The starting design was an 88-residue minibinder modelled against phosphopantetheine adenylyltransferase from Nitratidesulfovibrio vulgaris.

Target: MDDERGKLAVYPGTFDPLTMGHVSLIRRGRQIFDRVIVAVAMDTPKTPLFSLDERVRMAEEVFADHEGITVEPFSGLLVDYAERRGANVILRGLRAVSDFEYEFQLALMNRKLKRHVQTVFLMTDYQWLYISSTIIKAAASLGGDIKGLVPDNVYRRLREKYGYPYPLNPGLALSTEADEDLPPSL

Starting binder: MSLAERLLDIDGVVAILDMSDGLDERLRVYVADPDDDPFAEDYVDEIADYVRDEYGGRTRRRVIDQDDLDVTVYVLDISVDAENLRRR

This is the structural model for those sequences.
């Protein structure tokens, strides 16, 4: 690698959908590395709510104004993709209560598969500790107010997927006062 | 170039956990060679010397066993105070 250039890092995920937790970590990754690829996995163990094209497009829209952040789909082994892109660094997020032992075993395995691959773990910001794409989808499917937990374009796409019209139905358990009463850091 | 990015130039570094708080840098660096390279401790010494010499930082080392993968992992906890980061 050119020793005068910053390293290229890959932040992999399904992003079904992208959350503010992901955005926060990707932005922090960009503070460490000159270039970050948001790598959207084509191969998923379960059928995603959003198609690959939808997931890529939503992420592209979010990062359109972010210099040094690009979005790509990928398939197959992450380390093979990273090598093809000339990226030696994988970025991963950790929650304060996340299973670091599992993530570290994956990092060791990735290094065994491709000797030059390294992993950087970033601690999730406290305000995003308790959200995930799974939790967001569960809340959204029940009419829960997820505004601010995902990017605005993702918020609109979730409402469209679950069929909630604008304005919100007053009979749902959604409340703007609840949003104002919740700590913004959670 | 951040300290974390510079440490990634060291081949024995498998992973870095960045615990920095925006002022001080706090890194946990994991050094191992899945192929049982007998020189893993040399990388640990290289990291410790680099952090001390270039950043005036402190390191604390320890060893952990990874039973599932039969590999020795060296862990360096690195602390660099904000005052010393300004020097760079």
């Amino acid at each position: 690698m050119d020793d005068e250039r910053g390293k290229l890092a890959v932040y992999p995920g399904t992003f079904d959908p992208l959350t503010m937790g992901h955005v926060s970590l990707i932005r922090r990754g960009r503070q460490i590395f000159d270039r970050v690829i948001v790598a959207v996995a084509m191969d998923t163990p379960k059928t995603p709510l959003f198609s690959l094209d939808e997931r890529v497009r939503m992420a592209e829209e979010v990062f359109a104004d972010h210099e040094g952040i690009t979005v790509e789909p990928f398939s197959g082994l992450l380390v093979d993709y990273a090598e093809r892109r000339g990226a030696n660094v994988i970025l991963r997020g950790l929650r304060a209560v996340s299973d670091f032992e599992y993530e570290f075993q994956l990092a060791l395995m990735n290094r065994k598969l491709k000797r030059h691959v390294q992993t950087v773990f970033l601690m999730t910001d406290y305000q995003w500790l308790y959200i995930s794409s799974t939790i967001i989808k569960a809340a959204a499917s029940l009419g829960g107010d997820i505004k601010g937990l995902v990017p605005d374009n993702v918020y609109r796409r979730l409402r469209e997927k679950y069929g909630y019209p604008y304005p919100l139905n007053p009979g749902l358990a959604l409340s703007t006062e609840a949003d104002e009463d919740l700590p913004p850091s959670l | 170039m951040s300290l974390a990015e510079r440490l990634l130039d060291i081949d024995g570094v498998v992973a870095i956990l960045d615990m920095s708080d925006g002022l001080d840098e706090r890194l946990r660096v994991y050094v191992a060679d899945p192929d049982d390279d007998p020189f893993a401790e040399d990388y640990v010494d290289e990291i410790a010397d680099y952090v001390r010499d270039e950043y005036g930082g402190r390191t604390r080392r320890r060893v952990i066993d990874q039973d599932d993968l039969d590999v020795t992992v060296y862990v360096l906890d690195i602390s660099v105070d904000a005052e010393n980061l300004r020097r760079r």

The binder's first strand paired with the backbone of target T119 and F121. Its first helix lay against target K7 and F33, while its sheet and loops met the target helix bearing F104 and L108. All structures and outcomes here were computed predictions, not laboratory measurements. Swaps were made in the parent sequence, the best binder at that point.

## Design 1

D9P and D33A replaced aspartates salt-bridged to target K7 and R115, respectively, and I16R altered the pairing strand. With these swaps, predicted binding weakened sharply, and no reliable pose emerged. Lost charge pairs, a helical proline or the arginine could each have been responsible.

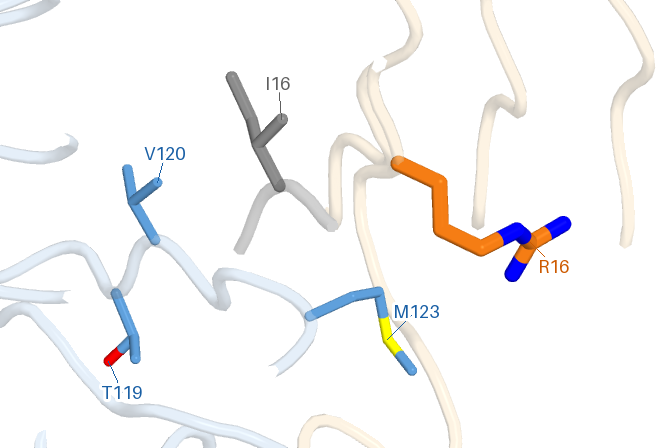
I16R overlaid on the parent pose near target T119, V120 and M123, with the old side chain gray, the new orange and target residues blue. In every panel, a dashed line is a polar contact in that particular model; the description keeps to bonds found in a majority of the models.

## Design 2

S2T and A32L changed loop and strand residues that grazed target I32 and L108, respectively. Compared with the parent sequence, the pair was predicted to preserve affinity. Both new side chains stayed peripheral, which probably explained the indifference.

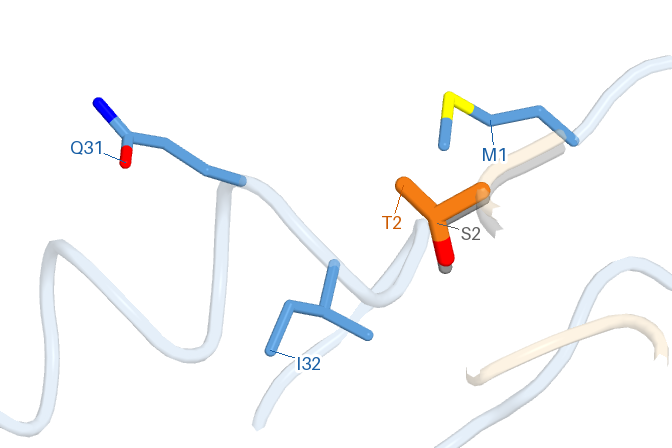
S2T near target Q31 and I32.

## Design 3

E5K changed a helix residue touching target K7 and F33, V13A a loop residue backbone-bonded to target R111 and Q118, and A15P a strand residue against target F104, T119 and F121. All told, the variant was predicted to bind far more weakly and could not be placed confidently. Proline plausibly distorted the pairing strand.

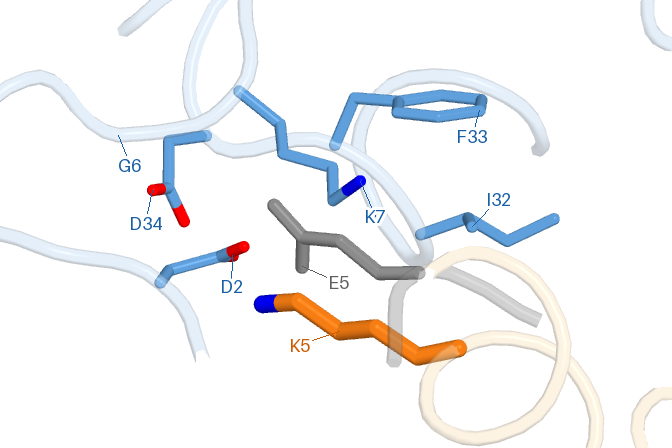
E5K near target K7, F33 and D34.

## Design 4

P34F and L69F replaced loop residues resting on target K112 and L108, respectively. In a word, the prediction was better, and both swaps were carried forward. F34 met target L108 and R111, while F69 spanned target Q105, L108 and M109. The rings probably covered this partly hydrophobic helix face more fully, though neither was tested alone.

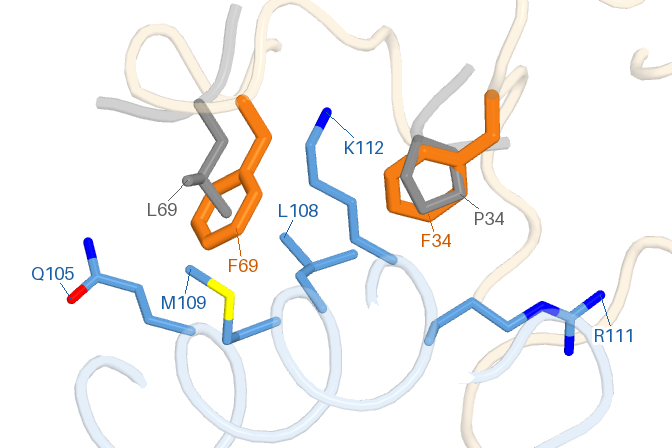
P34F and L69F around target L108, M109 and R111.

## Design 5

A15S and V73W changed strand residues touching target F104, and I16F changed one backbone-paired with target T119 and F121. Predicted affinity sank far below that of the parent sequence. No dependable pose remained to explain this, although added bulk or polarity may have disturbed a close fit.

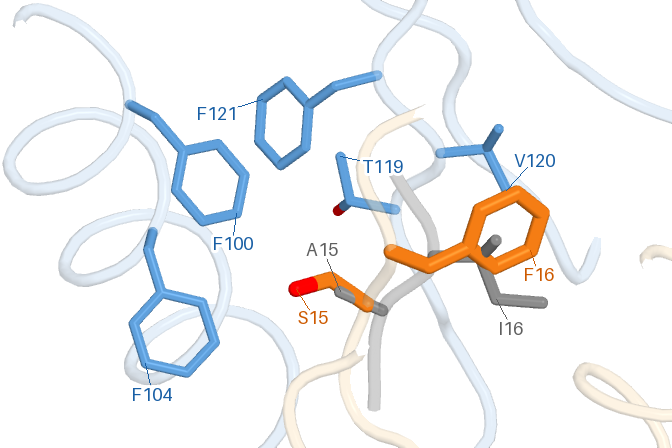
A15S and I16F near target F104, T119 and F121.

## Design 6

E5M replaced the glutamate hydrogen-bonded to the backbone of target K7, and A15Q the alanine against target F104 and T119. The predicted call was reduced binding. M5 touched target K7 and I32 without that bond, while Q15 reached target F104, A107 and F121. A long polar side chain may have fitted this nonpolar site poorly.

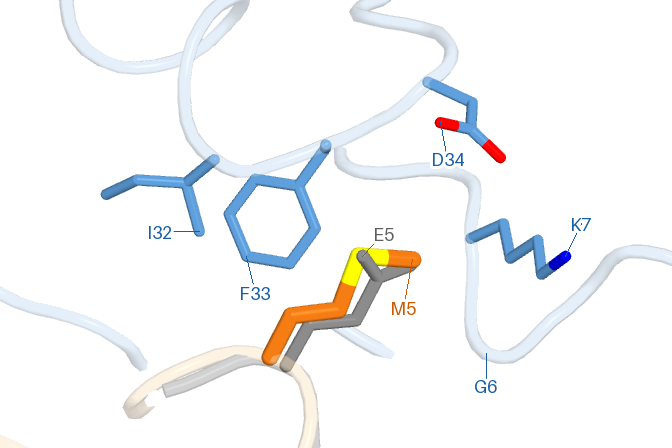
E5M near target K7, I32 and F33.

## Design 7

E5T shortened the residue bonded to target K7, and V13A trimmed the one bonded to target R111 and Q118. With both, modelled binding held steady. T5 hydrogen-bonded to the backbone of target I32 instead, and A13 kept its bonds, presumably because they required only its backbone.

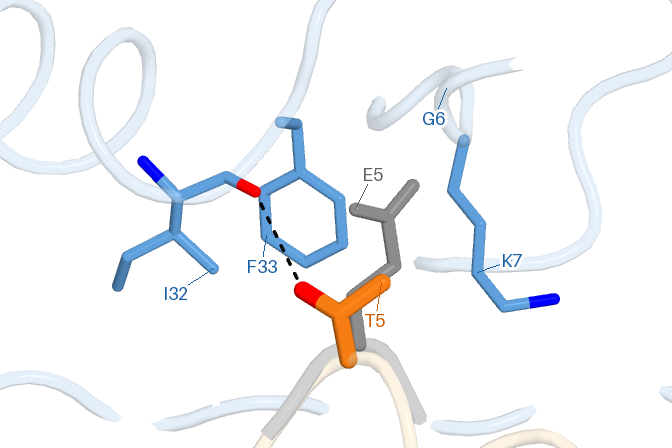
E5T near target K7 and I32.

## Design 8

E5K and L8Q changed helix residues touching target K7 and F33, with the leucine also contacting target Q118 and V120. The pair was predicted to reduce affinity greatly. K5 gained a salt bridge to target D34, but Q8 no longer packed against target K7, Q118 or V120. A polar amide in this largely hydrophobic patch was a likely cost.

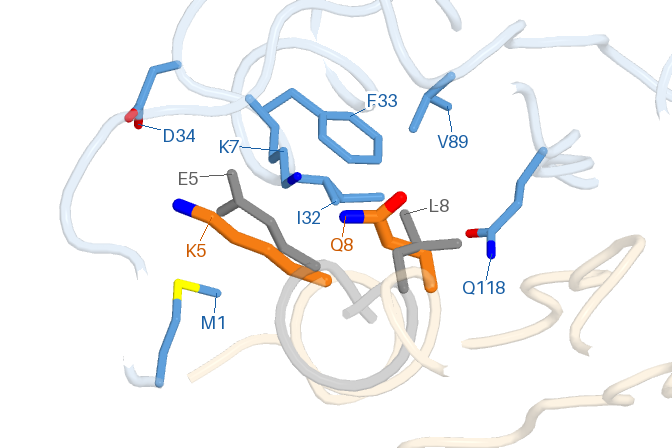
L8Q and E5K near target F33, D34, V89 and Q118.

## Design 9

On the third strand, I64R replaced a residue without lasting target contact, and Q66D one lying against target F104 and L108. Overall, the variant was predicted to bind more strongly, and it became the parent sequence. R64 formed a salt bridge with target E101 and touched target F104, while D66 hydrogen-bonded to target Q105. Matching these polar groups beside the hydrophobic patch probably helped.

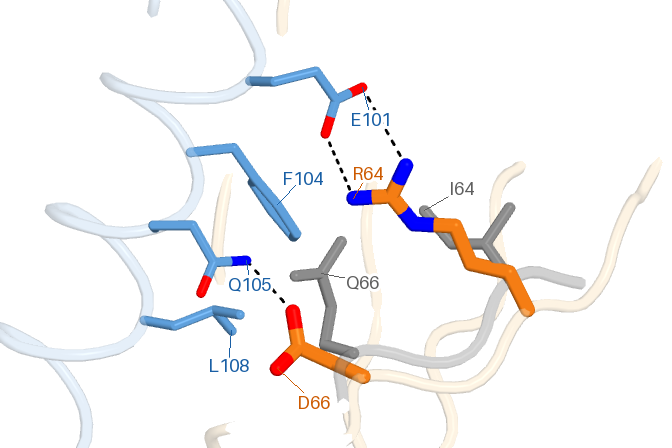
I64R and Q66D facing target E101, F104, Q105 and L108.

## Design 10

E5R, L17F and F34Y changed residues touching, respectively, target K7 and F33, target F121 and M123, and target L108, R111 and K112. The prediction was essentially neutral. F17 additionally reached target L94 and F100, and Y34 bonded to the backbone of target L108, but R5 lost the hydrogen bond to target K7. Gains and losses may have cancelled.

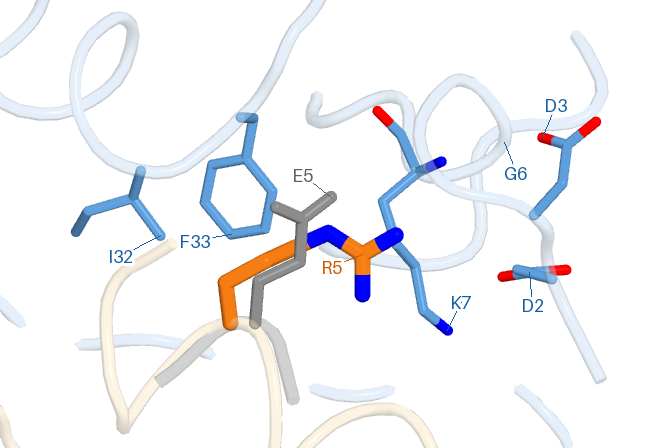
E5R near target K7 and F33.

## Design 11

Y30F altered a second-strand ring against target F100 and F104, and D68P a loop residue brushing target Q105. Expected affinity stayed about level with the parent sequence. P68 settled against target Q105, and F30 kept both aromatic partners, suggesting that the hydroxyl was dispensable.

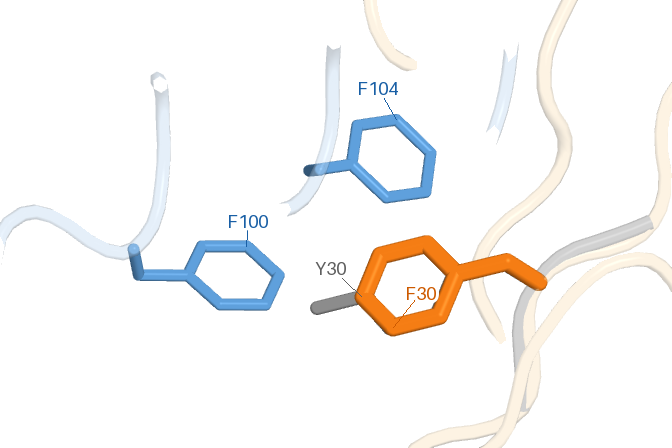
Y30F beside target F100 and F104.

## Design 12

F34H replaced the ring on target L108, R111 and K112, and V73P a fourth-strand residue on target F104. The prediction was for much weaker binding. H34 touched only target R115, and although P73 kept its contact, binder D66 and F69 left target L108. A more polar ring, a proline-distorted sheet or both could have loosened this region.

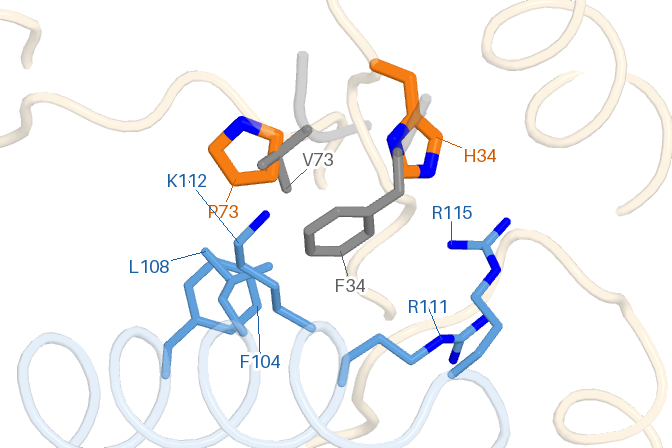
F34H and V73P near target F104, L108 and R115.

## Design 13

I10V changed a loop residue skimming target Q118, while S79V and A82I changed residues with no persistent target contact. With these swaps, predicted binding was essentially unchanged. None of the three engaged the target further, the likely reason they mattered little.

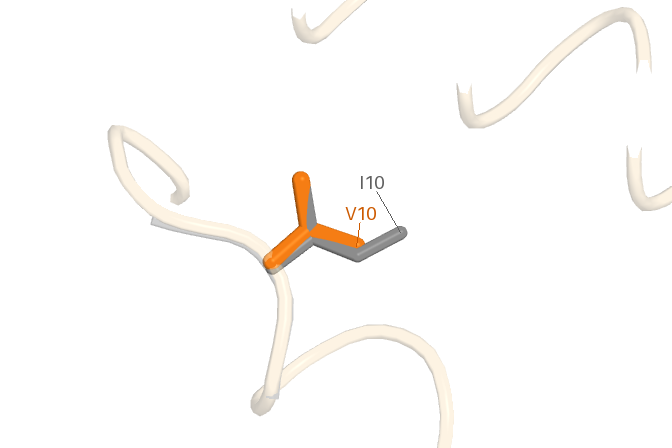
I10V, with no target residue near enough to draw.

## Design 14

L8M replaced the leucine among target K7, F33, V89, Q118 and V120, and Y30L the ring on target F100 and F104. Together they were predicted to lower affinity substantially. M8 lost target K7 and F33, and L30 exchanged target F100 for L108. Hydrophobicity alone was apparently insufficient, with shape mattering at one or both sites.

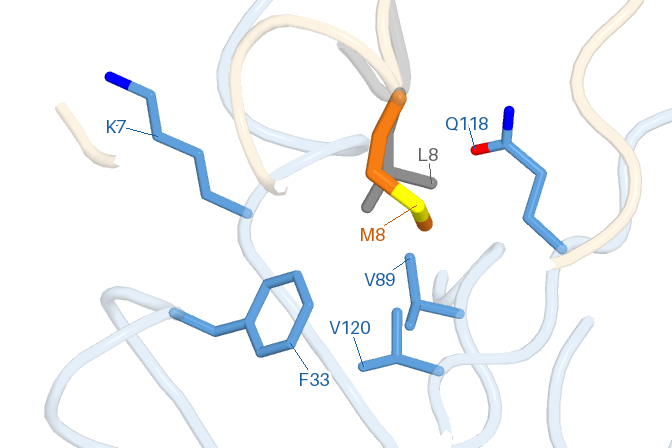
L8M near target F33, V89 and V120.

## Design 15

A4I enlarged a helix residue grazing target I32, Y30F altered the ring on target F100 and F104, and V75I changed a strand residue lacking stable target contact. All told, the variant was predicted to bind more strongly, and all three swaps were kept. I4 packed against target I32, F30 retained its partners, and I75 stayed off the interface. Since Y30F had appeared in a neutral design, the new hydrophobic contact or altered packing within the binder seemed likelier explanations.

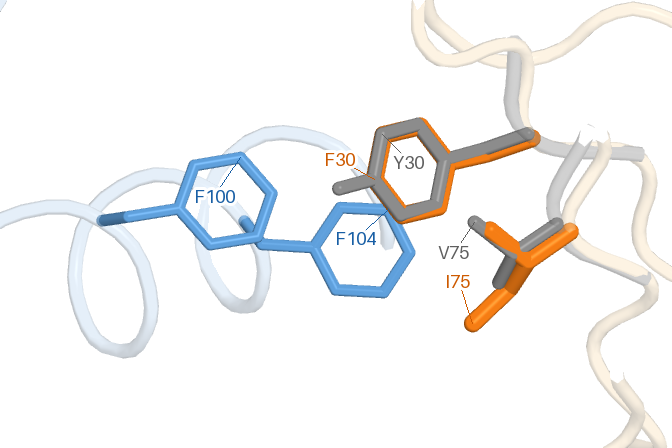
Y30F and V75I with target F100 and F104.

## Design 16

E5D shortened the glutamate on target K7 and F33, F34P removed the ring on target L108, R111 and K112, and D53N changed a second-helix residue off the interface. In a word, the prediction was worse. D5 formed a salt bridge with target K7, but P34 merely brushed target R115, so lost aromatic packing was the likeliest cause.

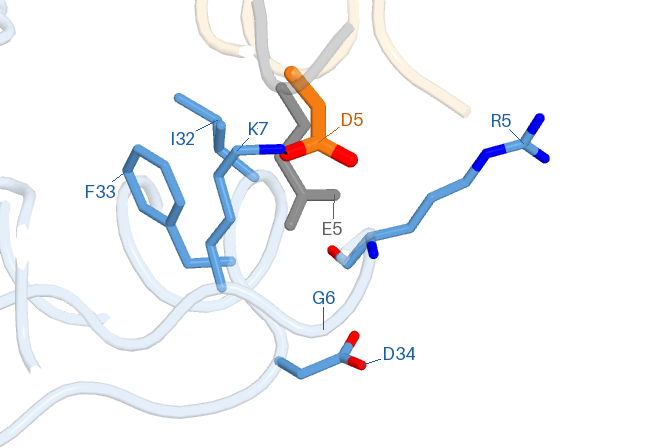
E5D near target K7, F33 and D34.

## What the predictions favored

Design 15 was the best overall and was predicted to be far better than the start. It carried A4I, Y30F, P34F, I64R, Q66D, L69F and V75I.

Final binder: MSLIERLLDIDGVVAILDMSDGLDERLRVFVADFDDDPFAEDYVDEIADYVRDEYGGRTRRRVRDDDDFDVTVYILDISVDAENLRRR

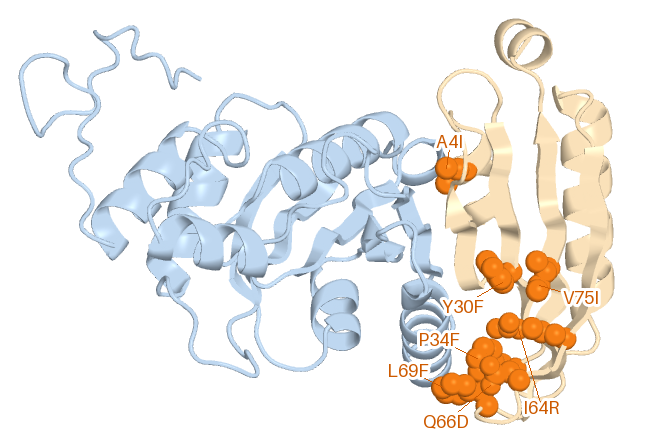
The final complex, with the target pale blue, the binder pale orange and side chains differing from the start as orange spheres.

The predictions favored an intact strand at binder positions 14 to 18, paired with target T119 and F121, with a small alanine at 15 and isoleucine at 16. On one side, they favored leucine at binder position 8 against target F33 and V120, and isoleucine at 4 against target I32. On the other, they favored hydrophobic aromatic rings at binder positions 30, 34 and 69 over target F100, F104 and L108. Bordering these were arginine at binder position 64 for target E101 and aspartate at 66 near target Q105. Binder position 5 was more permissive, with threonine and arginine both appearing in neutral designs.

The changes to avoid were prolines within strands or the first helix, polar residues at binder positions 8 and 15, extra bulk at 16 and 73, and loss of a phenylalanine or tyrosine ring at 30 or 34. Because swaps always came in groups, these preferences for individual positions remained inferences.